# Substitutions in a minibinder against the RimM PRC barrel

Target, the PRC barrel domain of ribosome maturation factor RimM from Nitrobacter hamburgensis: EGEFYHADLIGLAAVDVAGKPLGTVAAIHNFGAGDIIEIAPAHGPTLMLPFTDAVVPTVDIAGGRVVIEMPGEI

Starting binder, 73 residues: SYDFTGWTAEEIVAEGSRIIRDLLERNGHGDVAENYIDGLRRLARENPTKDGAVRAFRKTLKAAIVQVLYFPR

Predicted structure:
């Protein structure tokens, strides 16, 4: 996918590859080497995931969601 | 996991900064360590209680771990 404005991603629903809700996109962080996507679930701890094609294969701004392929262990 | 029983918010941020810097430097990411420490301080200022400092540390540590694992040097 190309470049996205980070502000357009905030508030999108996050779902896994099976369509299960994971939460809401709370922030995109960049500390100098790569983007990190923060997902705020309805319950439980915040998810910090690499914002890469492998982990976020789909960004659908018009549909209001991102698809997350959860890494094996974080 | 980290046990901060008896710690102040300020002590948590100071020790958390040291832990995060060490993790990043030991893994070849020293060039971004100050960015992560600045992020930790910002998050801690948003909720300047002990709980807020713990949450800021946990978020920032998770982000530093993602940096090391998924954005190698």
């Amino acid at each position: 996918e190309g470049e996205f404005y980070h502000a357009d991603l905030i508030g999108l629903a996050a779902v896994d590859v099976a369509g299960k809700p994971l939460g809401t996109v709370a922030a995109i962080h960049n500390f100098g080497a790569g983007d990190i996507i923060e997902i705020a679930p309805a319950h439980g701890p915040t998810l910090m995931l690499p914002f890469t094609d492998a982990v976020v294969p789909t960004v659908d701004i018009a549909g209001g969601r991102v698809v997350i392929e959860m890494p094996g262990e974080i | 996991s980290y046990d901060f029983t008896g710690w102040t918010a300020e002590e948590i941020v100071a020790e958390g900064s040291r832990i995060i810097r060490d993790l990043l430097e030991r893994n070849g990411h020293g060039d971004v360590a100050e960015n992560y420490i600045d992020g930790l301080r910002r998050l801690a200022r948003e909720n300047p209680t002990k709980d807020g400092a713990v949450r800021a540390f946990r978020k920032t540590l998770k982000a530093a771990i993602v940096q090391v694992l998924y954005f190698p040097r």

All structures and outcomes here were computed, and none was confirmed by experiment.

The site on the target centred on a hydrophobic strand surface formed by Ile36, Met48 and Pro50, with acidic Glu38 and a loop running from Phe31 to Asp35 alongside. The binder laid helix 3 across the strands, presenting Lys59, Lys62, Val66 and Tyr70, with Phe71 just beyond the helix. Its Ala63, along with Asn35 and Tyr36 from helix 2, met target Phe31.

## Val32→Ile and Tyr70→Phe

Per the model, Val32→Ile with Tyr70→Phe probably enhanced recognition greatly, and this design became the current lead. Loop residue 32 still touched target Gly32. Residue 70 stayed against target Pro50 and Pro71 but lost Ile74. Shedding a hydroxyl may have suited that nonpolar patch, although neither substitution was tested alone.

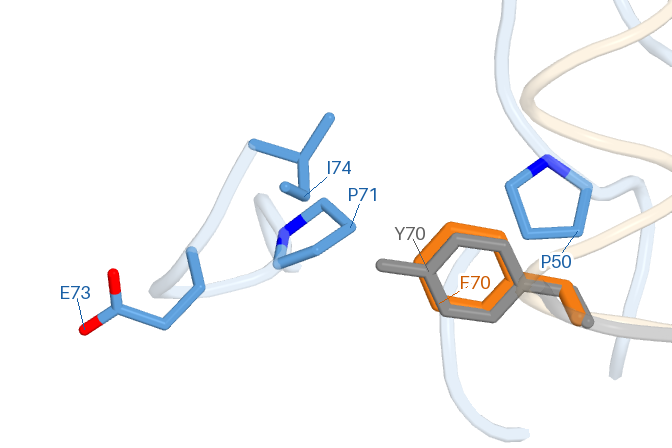
Tyr70→Phe, with the old side chain gray, the new one orange, and target Pro50, Pro71, Glu73 and Ile74 blue. Dashes in these pictures mark polar contacts in a single prediction; the text goes by what most predictions agree on, which may be fewer bonds.

## Lys62→Glu

Lys62→Glu sharply weakened predicted binding. The lysine had hydrogen-bonded to the backbone of target Thr46 and rested on Met48, whereas the variant could not be placed reliably. Glutamate cannot donate such a bond, and its charge may have been unwelcome on a surface carrying Glu38.

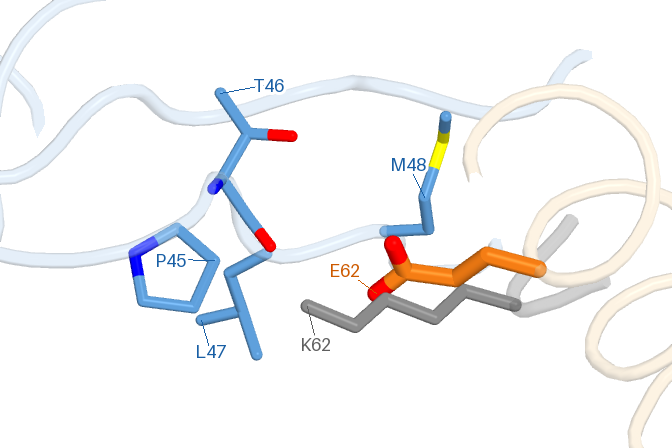
Lys62→Glu with target Pro45, Thr46, Leu47 and Met48.

## Lys59→Trp

With Lys59→Trp, computed affinity fell steeply. The lysine had formed a salt bridge with target Glu38 and lain against Met48. Tryptophan touched both, hydrogen-bonded to Glu38 and reached target His29 and Phe31, while binder Val66 lost target Pro50. A broader footprint apparently could not replace the charge pair.

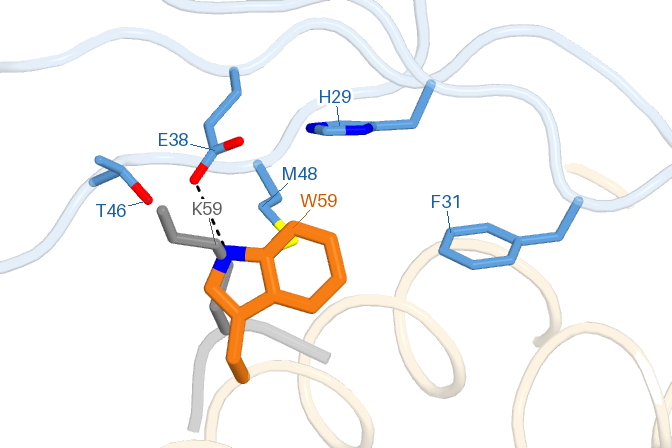
Lys59→Trp with target His29, Phe31, Glu38 and Met48.

## Lys59→Met and Lys62→Phe

In the model, Lys59→Met with Lys62→Phe probably impaired recognition severely, and no dependable complex emerged. These nonpolar side chains could supply neither the salt bridge to target Glu38 nor the hydrogen bond to Thr46, a plausible reason for the loss.

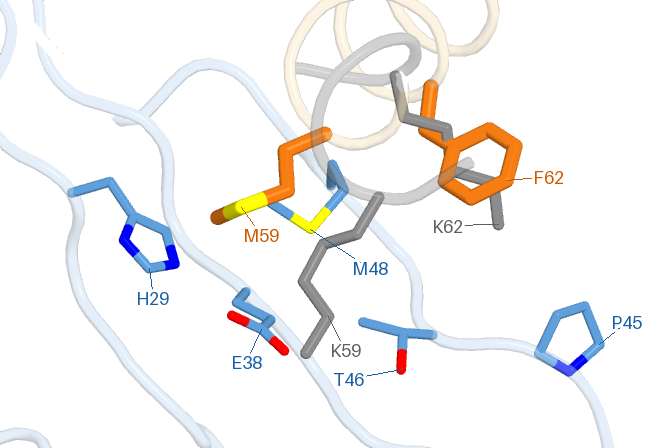
Lys59→Met and Lys62→Phe with target Glu38, Thr46 and Met48.

## Tyr36→Asn and Asn47→Asp

Tyr36→Asn with Asn47→Asp strengthened predicted binding, and both were carried forward. Asn36 remained against target Phe31 and hydrogen-bonded to its backbone, while binder Asn35 let go of that residue. Binder Gln67 picked up target Ile36, Phe71 gained target Ala33, and Lys59 lost target Met48. Loop residue 47 had no consistent target contact in either form, but the credit could not be divided.

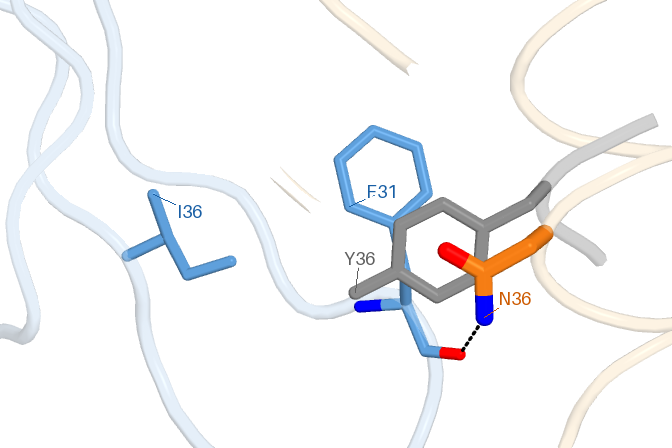
Tyr36→Asn with target Phe31 and Ile36.

## Arg58→Asp

With Arg58→Asp, modelled affinity climbed, and this design became the current lead. Neither side chain at this helix 3 position touched the target consistently, so direct contacts did not explain the gain. Binder Lys59 regained target Met48 and Val66 added target Leu49, suggesting a small change in how the helix sat.

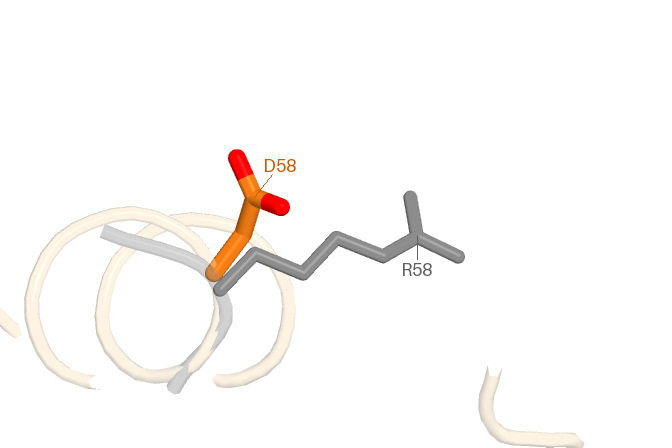
Arg58→Asp, with no target residue near enough to draw.

## Asn36→Ile and Lys59→Val

The model indicated that Asn36→Ile with Lys59→Val probably impaired recognition greatly. Residue 36 lost its hydrogen bond to target Phe31, and valine kept target Met48 but gave up Glu38. New bonds from binder Asn35 and Gln67 to the target loop's backbone did not compensate. The missing salt bridge was a likely contributor.

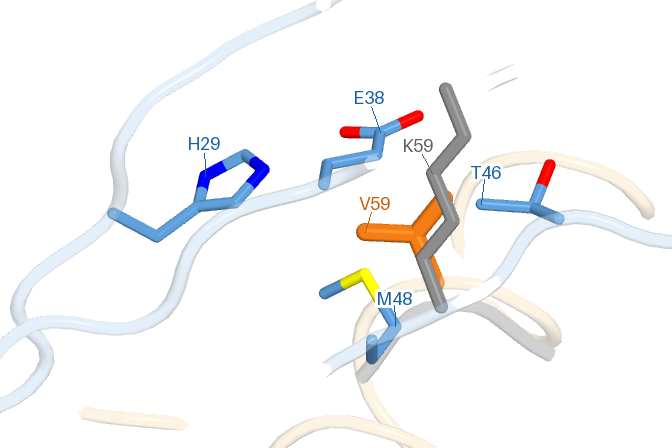
Lys59→Val with target His29, Glu38, Thr46 and Met48.

## Lys59→Asn and Gln67→Tyr

Lys59→Asn with Gln67→Tyr left predicted binding far weaker. In the current lead, Gln67 of helix 3 touched target Phe31, Ala33 and Ile36 and hydrogen-bonded to the Ala33 backbone. Tyrosine bonded all along the target loop from Asn30 to Gly34. However, binder Asn59 lost target Glu38, and Phe71 lost target Gly34 and Thr52, which may have outweighed those additions.

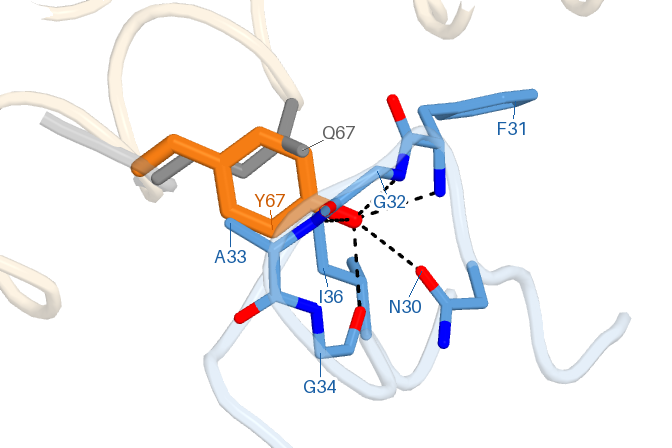
Gln67→Tyr with target Asn30 through Gly34 and Ile36.

## Lys62→Trp and Phe71→Thr

When Lys62→Trp and Phe71→Thr were combined, expected affinity dropped sharply. Tryptophan kept target Met48 but lacked the bond to Thr46. Phe71 had spanned target Ala33, Gly34, Pro50 and Thr52, of which threonine reached only Ala33. Binder Val66 also lost target Ile36 and Leu49. Either substitution could have been costly.

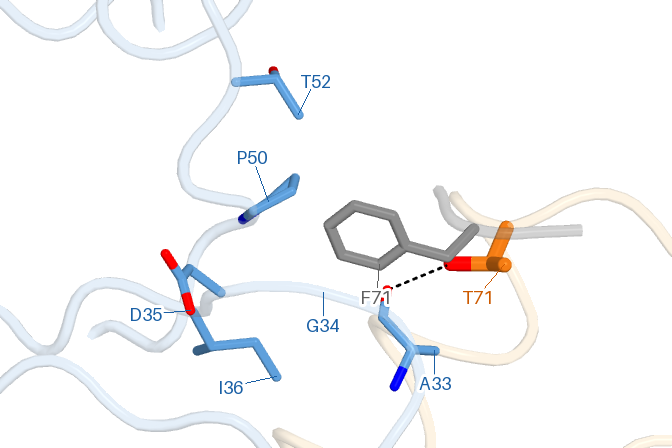
Phe71→Thr with target Ala33, Gly34, Pro50 and Thr52.

## Asn36→Met and Val66→Leu

By the model's account, Asn36→Met with Val66→Leu probably damaged recognition badly, leaving the binder's placement uncertain. Methionine could not reproduce the asparagine's hydrogen bond to target Phe31. Valine had nestled among target Ile36, Met48, Leu49 and Pro50, where the longer leucine may have fitted poorly.

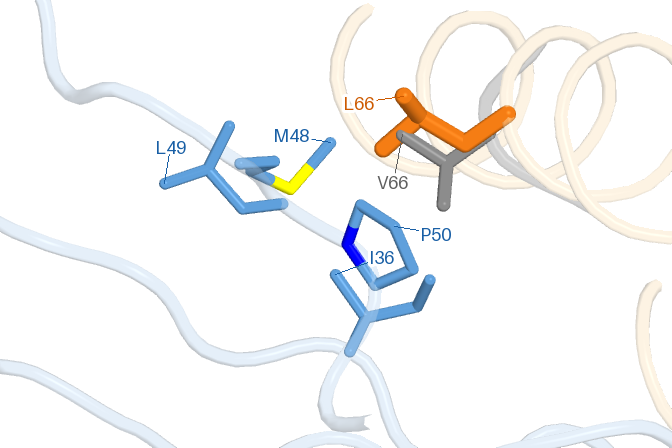
Val66→Leu with target Ile36, Met48, Leu49 and Pro50.

## Asn35→Leu and Phe71→Val

Asn35→Leu with Phe71→Val greatly weakened computed binding. Residue 35 only grazed target Phe31 and Gly32, before and after. Val71 retained target Ala33 but lost Gly34, Pro50 and Thr52, and binder Lys59 came off target Met48. The contacts pointed to the missing ring, though this pair did not isolate it.

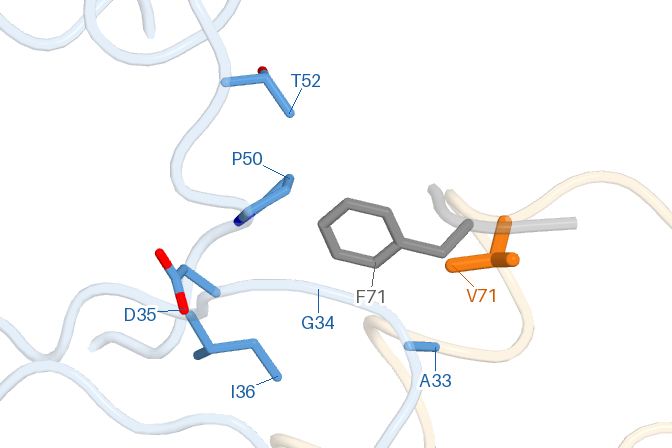
Phe71→Val with target Ala33, Gly34, Pro50 and Thr52.

## Ala63→Met and Phe71→Tyr

With Ala63→Met and Phe71→Tyr, predicted affinity was roughly preserved, and the current lead stood. Alanine had touched only target Phe31, while methionine also reached His29, Ile36 and Met48. Tyrosine kept the phenylalanine's contacts and hydrogen-bonded to the backbone of target Asp35 and Phe51. Both seemed to be accommodated, without net benefit.

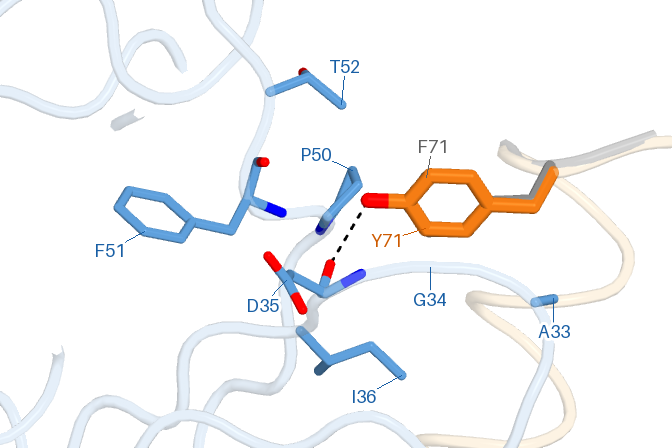
Phe71→Tyr with target Ala33, Gly34, Asp35, Pro50, Phe51 and Thr52.

## Ala63→Leu and Val66→Ile

Per the model, Ala63→Leu with Val66→Ile probably impaired recognition severely. Leucine reached the same target residues as methionine had, but Ile66 lost target Leu49 and Pro50. Binder Lys59 no longer packed against target Glu38, and Lys62 lost its bond to target Thr46. The added bulk may have unseated helix 3.

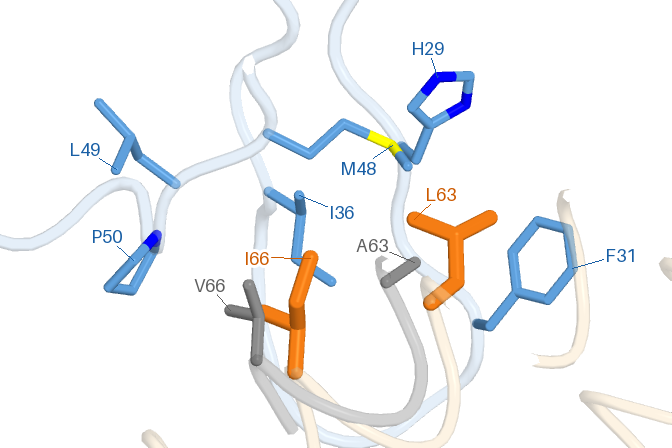
Ala63→Leu and Val66→Ile with target Phe31, Ile36, Met48, Leu49 and Pro50.

## Phe71→Gln

Phe71→Gln alone made predicted binding much weaker. Glutamine touched target Ala33 and hydrogen-bonded to its backbone, but abandoned Gly34, Pro50 and Thr52. Taken with the threonine, valine and tyrosine designs, this argued that an aromatic ring was needed to bridge the target's loop and strand.

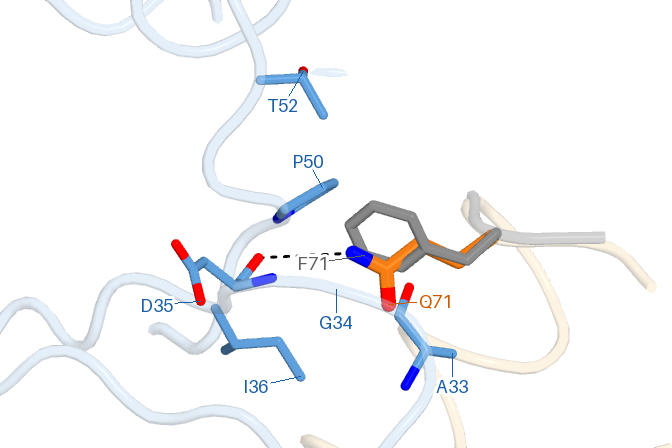
Phe71→Gln with target Ala33, Gly34, Pro50 and Thr52.

## Gln67→Met and Phe70→Ile

With Gln67→Met and Phe70→Ile, modelled affinity fell heavily, and no trustworthy arrangement was found. Methionine lacked the amide that had bonded to target Ala33. Isoleucine may have covered less of target Pro50, Pro71 and Ile74, all of which Phe70 touched in the current lead.

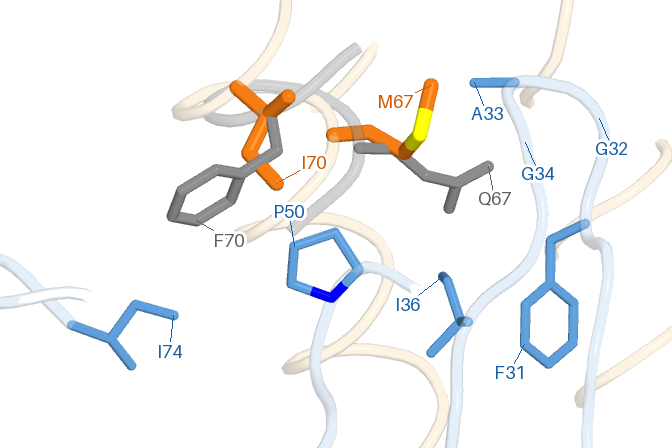
Gln67→Met and Phe70→Ile, laid onto the earlier design's pose, with target Phe31, Ala33, Ile36, Pro50 and Ile74.

## Leu43→Ser and Phe70→Ala

In the model, Leu43→Ser with Phe70→Ala probably impaired recognition greatly, and the binder could not be positioned with confidence. Alanine removed the ring that had covered the target's prolines. Leu43 had merely brushed target His29 and Phe31, but serine there might have loosened helix 2 within the binder.

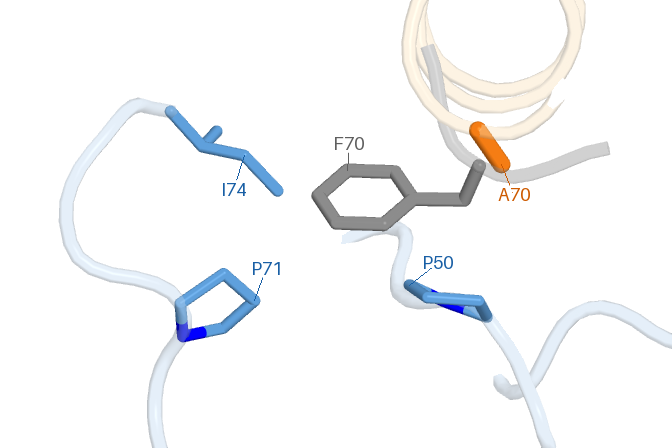
Phe70→Ala, laid onto the earlier design's pose, with target Pro50, Pro71 and Ile74.

## Ala63→Ile

Ala63→Ile left computed binding about unchanged and was not kept. Isoleucine added target His29, Ile36 and Met48, and binder Leu43 and Thr60 settled against target Phe31. Meanwhile Val66 lost target Leu49 and Phe70 lost target Ile74. This tolerance of bulk suggested, without proving it, that Val66→Ile had been the costlier partner of Ala63→Leu.

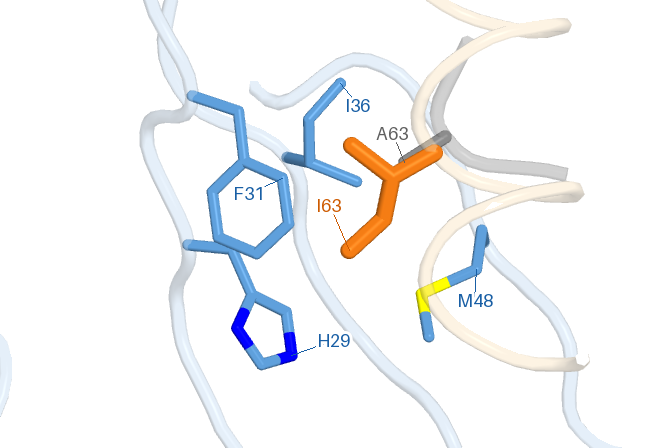
Ala63→Ile with target His29, Phe31, Ile36 and Met48.

## His29→Lys and Gly39→Phe

With His29→Lys and Gly39→Phe in the binder, expected affinity stayed about level, and neither was kept. The lysine, in a loop, only skimmed target Ala33. On helix 2, phenylalanine lay against target His29 and Phe31, where glycine had made scant contact. Binder Asn35 replaced Asn36 in bonding to target Phe31, and Gln67 lost its bond to target Ala33, so gains and losses may have cancelled.

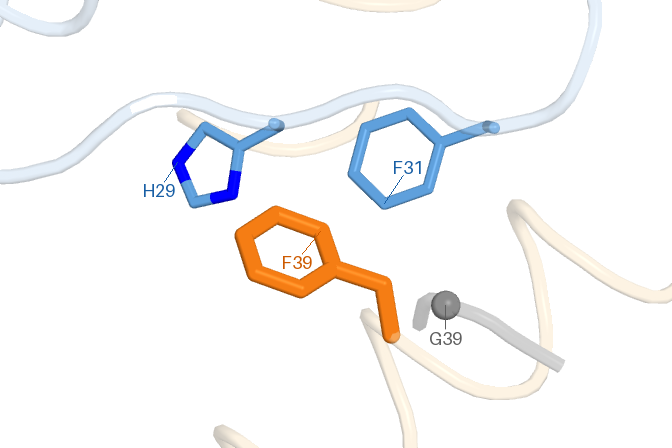
Gly39→Phe with target His29 and Phe31.

## The final design and what the target wants

The best design carried Val32→Ile, Tyr36→Asn, Asn47→Asp, Arg58→Asp and Tyr70→Phe. It ranked far above the start, with a confidently predicted interface.

Final sequence: SYDFTGWTAEEIVAEGSRIIRDLLERNGHGDIAENNIDGLRRLAREDPTKDGAVRAFDKTLKAAIVQVLFFPR

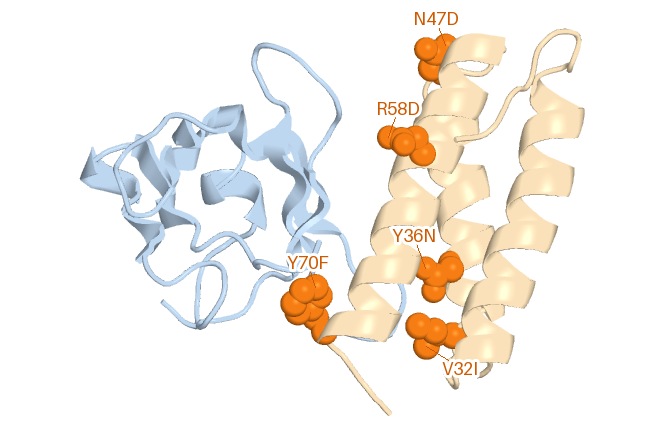
The whole final complex, with the target pale blue, the binder pale orange, and side chains that differ from the start as orange spheres.

The predictions favored an interface carried by helix 3 and the residue just after it. At one end, they preferred Lys59 for a salt bridge with target Glu38 and Lys62 for a hydrogen bond to the backbone of target Thr46. In the middle, compact Val66 suited the hydrophobic strands. At the other end, they favored Phe70 over the target's prolines and an aromatic residue at 71, phenylalanine or probably tyrosine, reaching from target Ala33 to Pro50 and Thr52.

The amides of binder Asn36 and Gln67 suited the backbone of the target's Phe31 loop, although these preferences, like those at 66 and 70, rested on paired substitutions. Binder position 63 accepted larger hydrophobic residues but needed only alanine, and aspartate outperformed arginine at 58 without consistent target contact.

The predictions argued against replacing either lysine, removing the rings at 70 or 71, or enlarging Val66. Extra contacts elsewhere did not rescue designs that gave up those features.